Side-chain edits to a nanobody against an IS200/IS605 family transposase

The binder covered a helical surface of an IS200/IS605 family transposase from Bacillaceae, where nonpolar and aromatic side chains lie among acidic and basic ones. All structures and effects on binding were estimates from a predictive model, and none was measured.

Target sequence: MSEYNRNRHARYKLTYHLVVVTKYRKKCISQNMMKRLKEITDSLFEKWNCQVIEMNGEEDHIHILFDAPPQINLVNTINSYKTVTSRYIRKEFSQELSRFYWKPYF

Starting nanobody sequence: QVKLEESGGGLVQAGGSLRLSCAASGSISNLFNMGWFRQAPGKEREFVADILLLSGSTYYADSVKGRFTIYRDNYKNTVYLQMNSLKPEDTAVYYCNADDDVRLEDYWGQGTQVTVSS

Folding the sequences together gives this model.
């Protein structure tokens, strides 16, 4: 049992490294925003049967290391991630972002 | 299609309390979060509070931390905003909002008026 489960588990994981940058590479990601992005990212990836292994970044980008099932549509998943996180952060941090963007970007 | 229905608004004196409710109905299986925004006359709509439906993680605007609490009914797609220690500055129309992470759309309620008198 344990040997079989370990082999199946290990053989079906694919690991990806995603880098996402802010619009126009503005240095707008605060520590509070990064903490919130981590919560949102963990929740989204959990819904998508992915596991976030590590997430970090700087003021203008984030790095996400994650495991995903082999059947994942990575292009669609990345598009959904960027769309949802952009809308979410723009809504929650609109005042902070207004110092960097004239329009509601992120 | 998702429908968000707010209730619980009203008139209250400063220092008082109100509880807002938002019930989600329709095609709600892919909702990622539910939350609250508010808009006072002549001002832009601003974020108030949010809860992630899977993890239960909550987030608050600085202006309401310690006074407002967002939580959900474990058995229904209803979220609540408990508003304590209300101030005249909290006077606004409060809107429920939710995001769908599959359809990539967000939804808004019609709003409920909260008026805090001094």

Numbering is sequential along each chain and follows no antibody scheme. Each step edited the binder and was compared with the incumbent, the best design up to that point.

In the first step, L31S in CDR1 was predicted to leave the target held far more weakly, and no reliable complex emerged. Binder L31 had contributed only a backbone hydrogen bond to target K47, which serine could also make, so the contacts did not explain the loss.

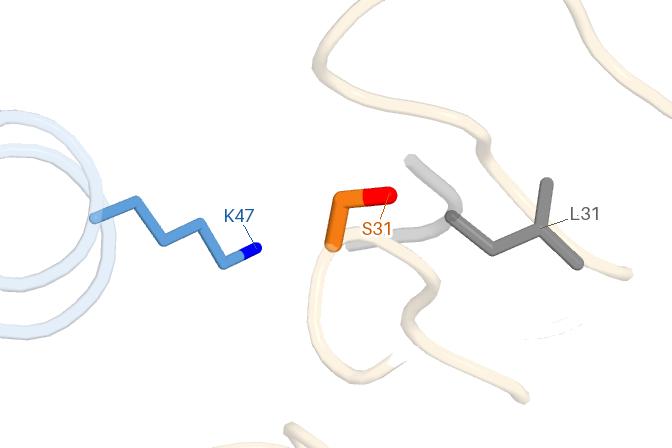
L31S beside target K47, with the old side chain in gray, the new one in orange and target residues in blue. Only one of the repeated predictions is pictured each time, with dashes for its possible hydrogen bonds; only those that persist from model to model count as bonds in the text.

D101N in CDR3 rendered the binder less potent in the model. Asparagine still lay against target L44 and K47 but lost the aspartate's salt bridge to K47 and hydrogen bond to target W48. Since the two side chains are similar in size, the charge probably mattered.

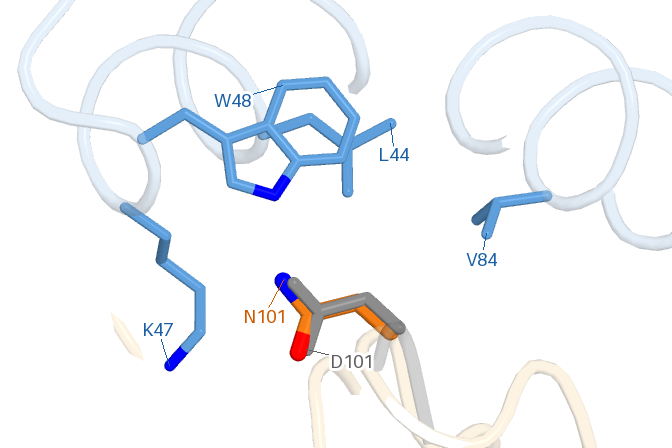
D101N with target L44, K47, W48 and V84.

Swapped into the incumbent together, L31F, N33E and L104A severely impaired predicted binding, leaving no dependable pose. Originally, binder L31 had bonded to target K47, binder N33 to target Y88, and binder L104 to target R87 while resting on S80 and T83. No single edit could be blamed.

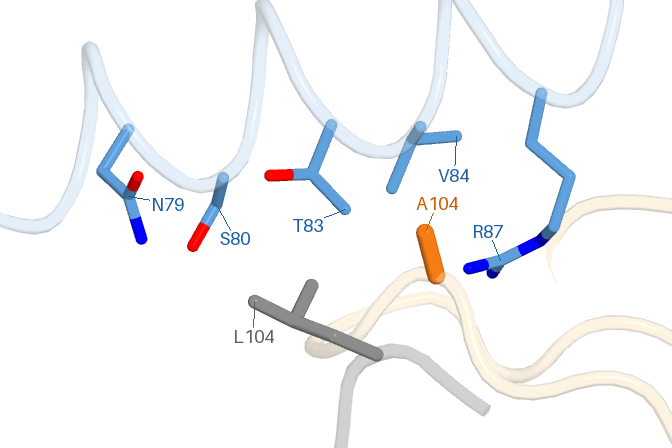
L104A, superimposed on the incumbent's pose, with target N79, S80, T83, V84 and R87.

The S55R variant showed improved computed binding and became the incumbent. The CDR2 serine had made no lasting contact, whereas arginine reached target E46 and formed a salt bridge. A long cationic side chain apparently suited this acidic edge of the site.

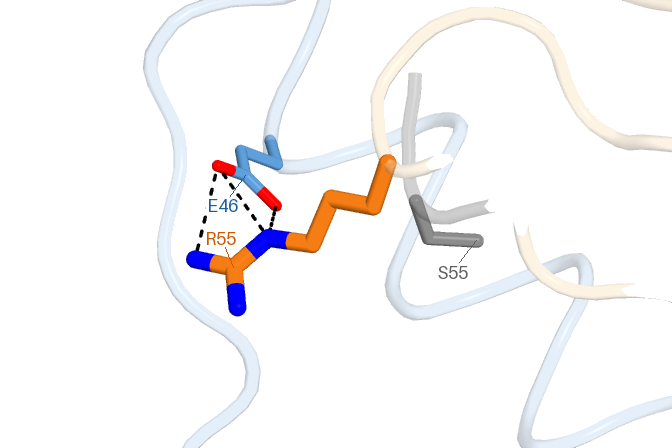
S55R with target E46.

With D99L in CDR3, the target was expected to be held about equally tightly, and the edit was not kept. Salt bridges to target R87 and K91 gave way to nonpolar contact with target V84 and Y88, while binder R55 gained a salt bridge to target D42. The gains and losses seemed to cancel.

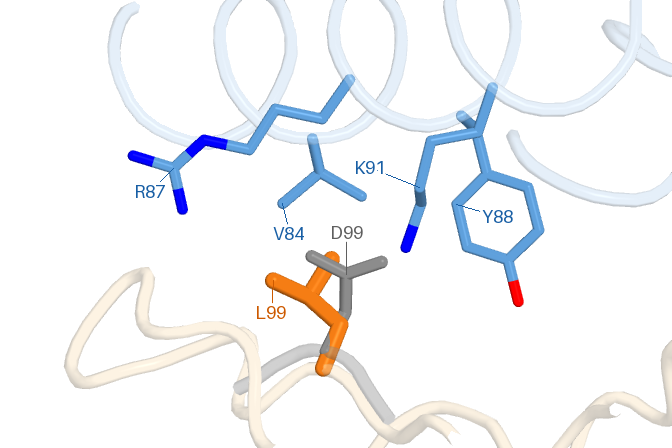
D99L with target V84, R87, Y88 and K91.

L104D in CDR3 lowered the binder's predicted potency. Aspartate formed a salt bridge to target R87 and still touched T83, but the contact with target S80 and the backbone hydrogen bond to R87 disappeared. The new ion pair apparently could not replace leucine's fit.

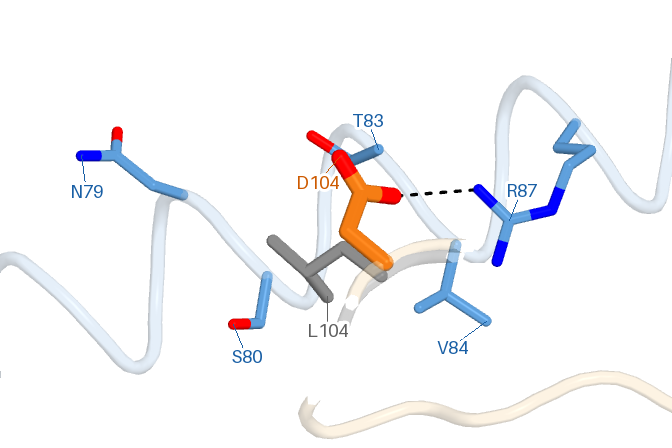
L104D with target N79, S80, T83, V84 and R87.

Introduced into CDR2, D50N impaired modelled binding. Asparagine kept the hydrogen bond and contact with target Y88 but gave up the salt bridge to target R36. That attraction probably outweighed the aspartate's unfavorable proximity to target E92.

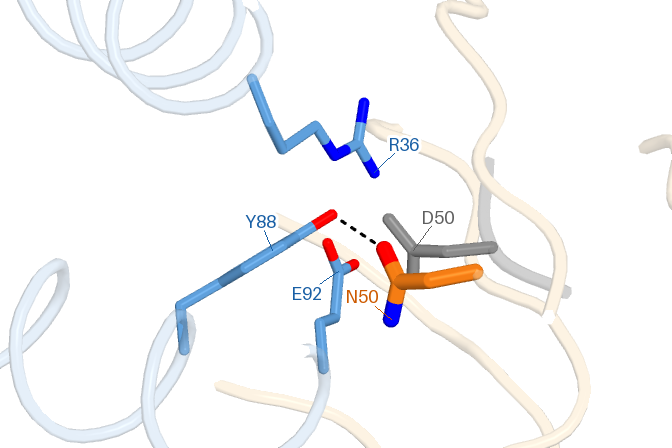
D50N with target R36, Y88 and E92.

The variant combining F32M, S57N and D99L showed improved predicted binding, and all three edits were carried forward. In CDR1, methionine retained contact with target I40, L44 and Y88 and exchanged S43 for V84. In CDR2, asparagine settled against target E39, which serine had only grazed. Binder L99 again met target V84 and Y88. D99L alone had been neutral, but the gain could not be assigned to any one edit.

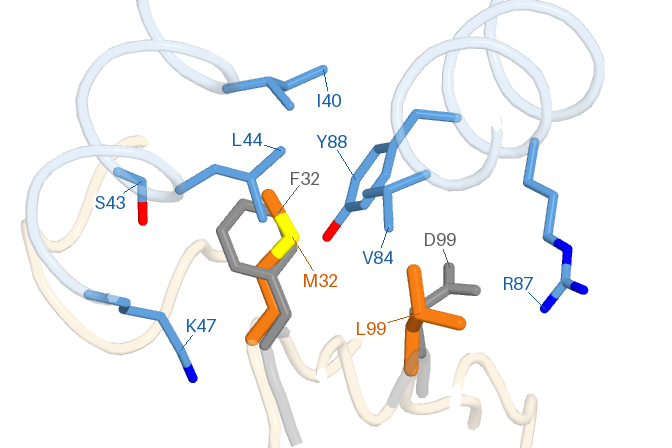
F32M and D99L with target I40, S43, L44, K47, V84, R87 and Y88.

Adopting L54D in CDR2 was predicted to weaken the hold on the target greatly, and the model found no convincing complex. Leucine had rested against target E46. Aspartate would remove that nonpolar surface and bring like charges together, a plausible cause.

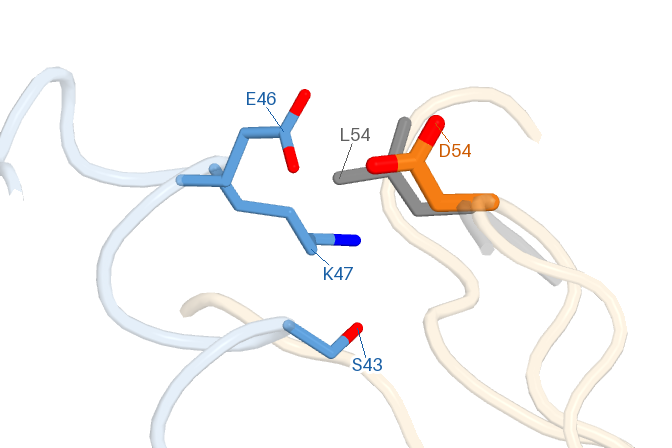
L54D, superimposed on the incumbent's pose, with target S43, E46 and K47.

M32I rendered the binder more potent in the prediction and entered the incumbent. Isoleucine kept target L44 and Y88, released I40 and V84, and touched K47. Binder D50 also gained contact with target Y88, and binder L54 with target K47. The shorter, branched side chain may have seated the neighboring loops better, although the contacts alone did not establish this.

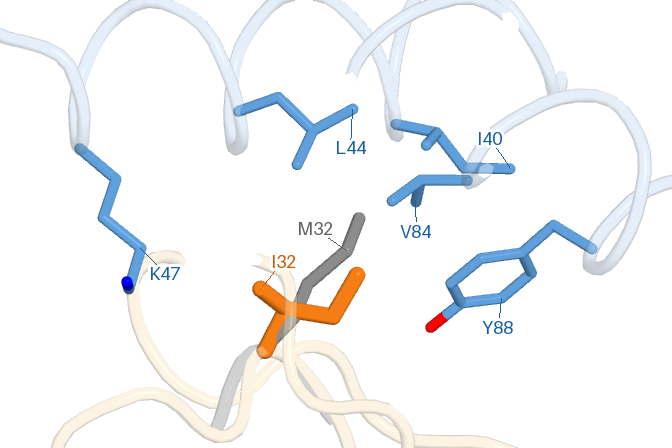
M32I with target I40, L44, K47, V84 and Y88.

Placed in the incumbent, Y59N sharply impaired computed binding, with no credible pose remaining. This CDR2 tyrosine had spanned target R36, E92 and F93, a broad surface that a small amide presumably could not cover.

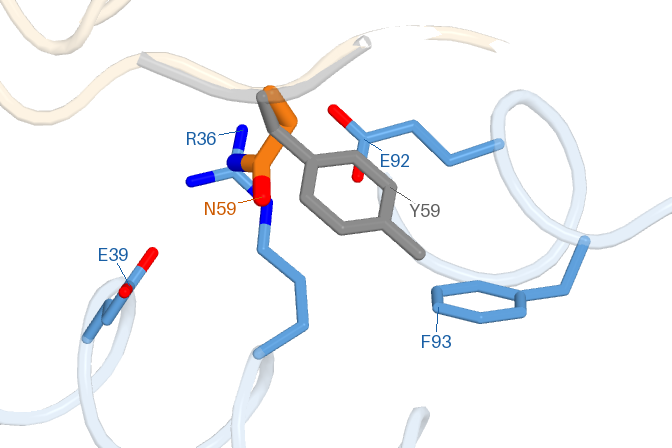
Y59N, superimposed on the incumbent's pose, with target R36, E39, E92 and F93.

The L99N variant showed reduced predicted binding. Asparagine traded contact with target V84 for a hydrogen bond to target R87. It offered neither leucine's nonpolar surface nor the original aspartate's salt bridges, which may explain why it fell short.

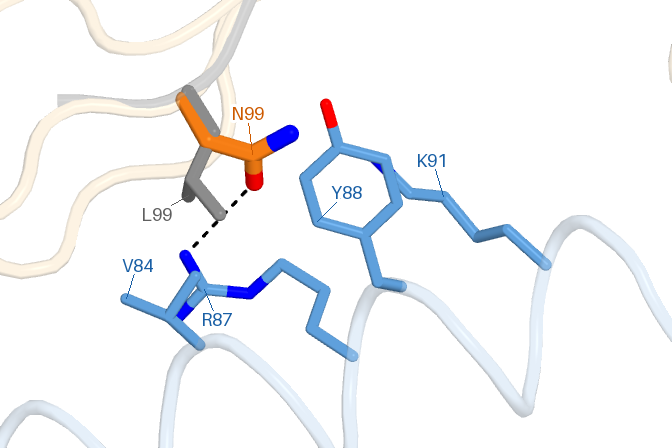
L99N with target V84, R87, Y88 and K91.

With D50Y, the target was expected to be held far more weakly, and no binding mode could be trusted. Tyrosine, like asparagine, could not form the salt bridge to target R36, and its bulk may also have crowded target Y88.

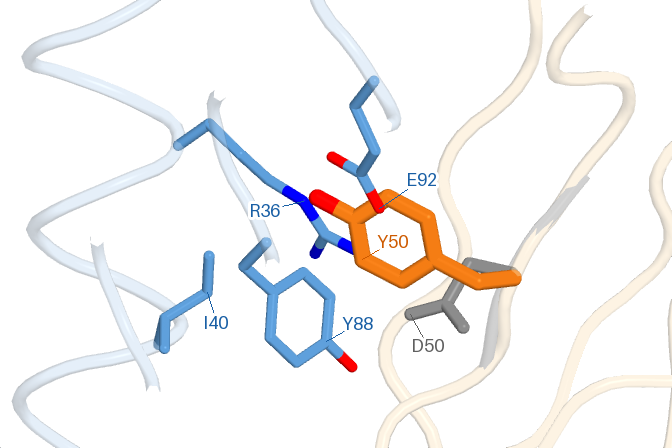
D50Y, superimposed on the incumbent's pose, with target R36, I40, Y88 and E92.

L99I left the binder about as potent as before in the model, and leucine was retained. Isoleucine preserved the contact with target V84 and added one with Y88, suggesting that either aliphatic shape fitted here.

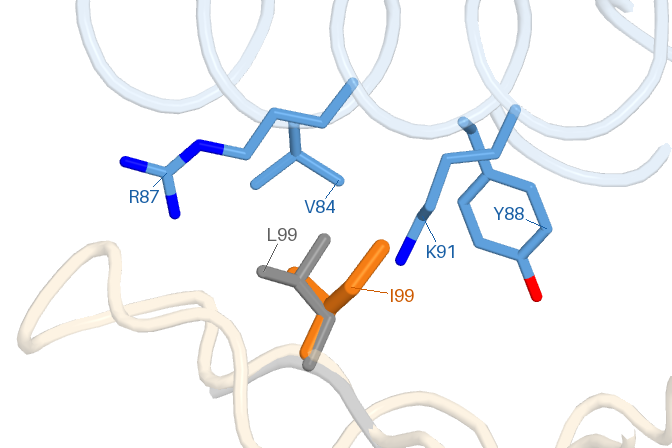
L99I with target V84, R87, Y88 and K91.

Swapped into CDR1, N33G boosted predicted binding and was carried forward. Asparagine had lain against target Y88 and hydrogen-bonded to it, whereas glycine bonded to it through the backbone. Binder D50 lost its own hydrogen bond to Y88, but binder I32, L52 and framework F47 gained contacts with target S43, R36 and K91, respectively. Removing the side chain may have allowed a closer approach.

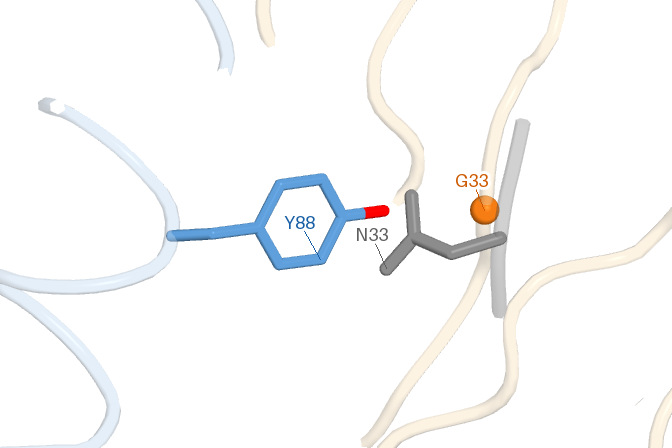
N33G with target Y88.

The variant carrying I32Y, L54E and D106W showed greatly reduced computed binding and no reliable pose. It enlarged the side chain facing target L44 and Y88, placed an acid beside target E46, and removed the CDR3 salt bridge between binder D106 and target R87. Any of these could have contributed.

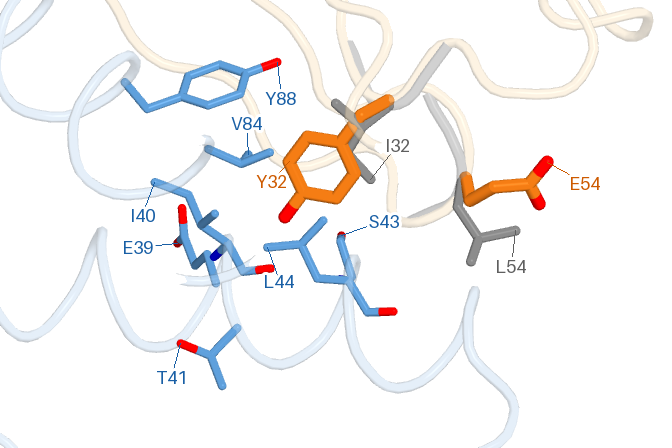
I32Y and L54E, superimposed on the incumbent's pose, with target E39, I40, T41, S43, L44, V84 and Y88.

Adopting L54Y, R55V and D106N together was predicted to loosen the hold on the target drastically, and the complex was left uncertain. The edits replaced the leucine against target E46 with a ring and removed the charges that had paired with target E46 and R87. Their separate effects were unresolved.

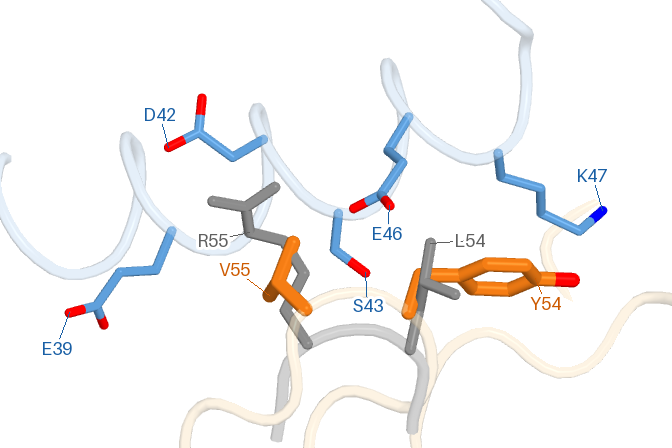
R55V and L54Y with target E39, D42, S43, E46 and K47.

G33D rendered the binder less potent in the prediction. Aspartate touched and hydrogen-bonded to target Y88 and formed a salt bridge to target K91, but binder I32, D50 and L52 lost contacts with target S43, Y88 and R36, respectively. As with asparagine, a side chain here seemed to cost its neighbors more than it contributed.

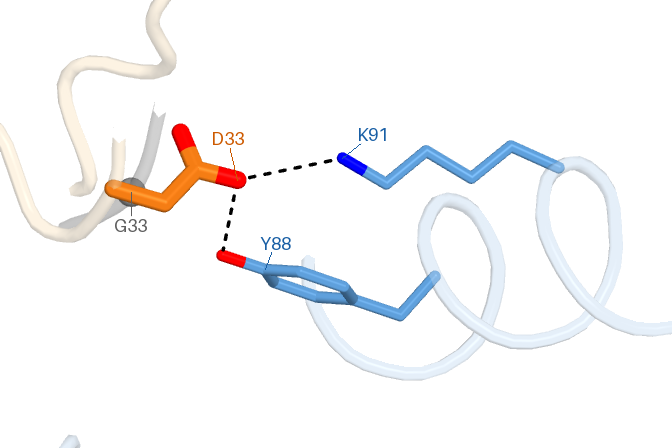
G33D with target Y88 and K91.

Introduced together, S29N, L52I and L99K strongly impaired modelled binding. Binder position 29 lost a marginal contact with target K47. Binder L52 had nestled among target R36, E39, I40 and Y88, whereas isoleucine only brushed R36 and S43. Lysine kept target Y88, lost V84 and R87, and brought positive charge to a basic region. Binder G33 also lost its bond to target Y88. The damage could not be apportioned among the edits.

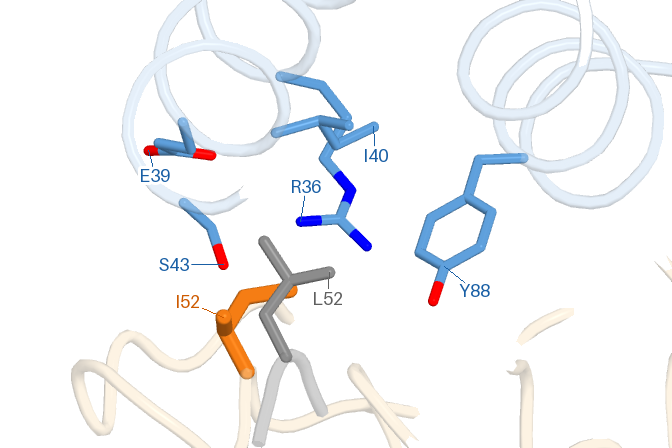
L52I with target R36, E39, I40, S43 and Y88.

The best design overall carried F32I, N33G, S55R, S57N and D99L. Its predicted binding was far better than that of the starting nanobody, and its interface was modelled with confidence.

Final sequence: QVKLEESGGGLVQAGGSLRLSCAASGSISNLIGMGWFRQAPGKEREFVADILLLRGNTYYADSVKGRFTIYRDNYKNTVYLQMNSLKPEDTAVYYCNALDDVRLEDYWGQGTQVTVSS

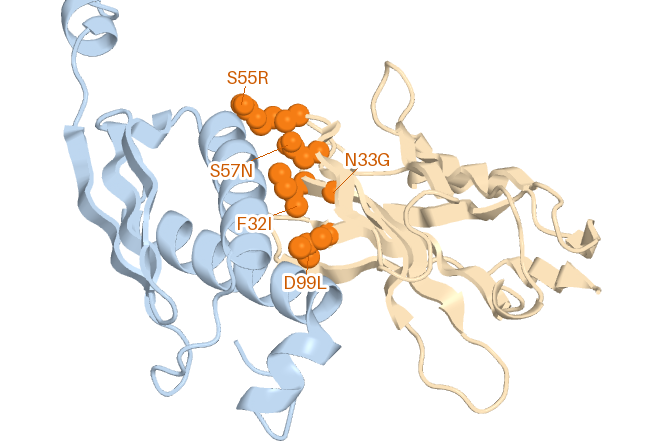
The final complex, with the target in pale blue, the binder in pale orange and side chains that differ from the start as orange spheres.

The predictions favored a compact, largely nonpolar center around target Y88: isoleucine at binder position 32, glycine at 33, and leucine or isoleucine at 99, although aspartate had matched leucine there in an earlier design. Binder L52 also lay in this center but was never changed alone. Around it, they favored acids at binder positions 50 and 101 for target R36 and K47, arginine at 55 for target E46, tyrosine at 59 across target R36, E92 and F93, and leucine at 31, 54 and 104. Binder D106 paired with target R87, though its contribution was not isolated.

The predictions argued against neutralizing binder D50 or D101, placing bulk at 50 or an acid at 54, and substituting small polar residues at 31, 59 or 99. New salt bridges from binder positions 33 and 104 came with weaker predicted binding, so an ion pair appeared worthwhile only where it preserved the surrounding fit.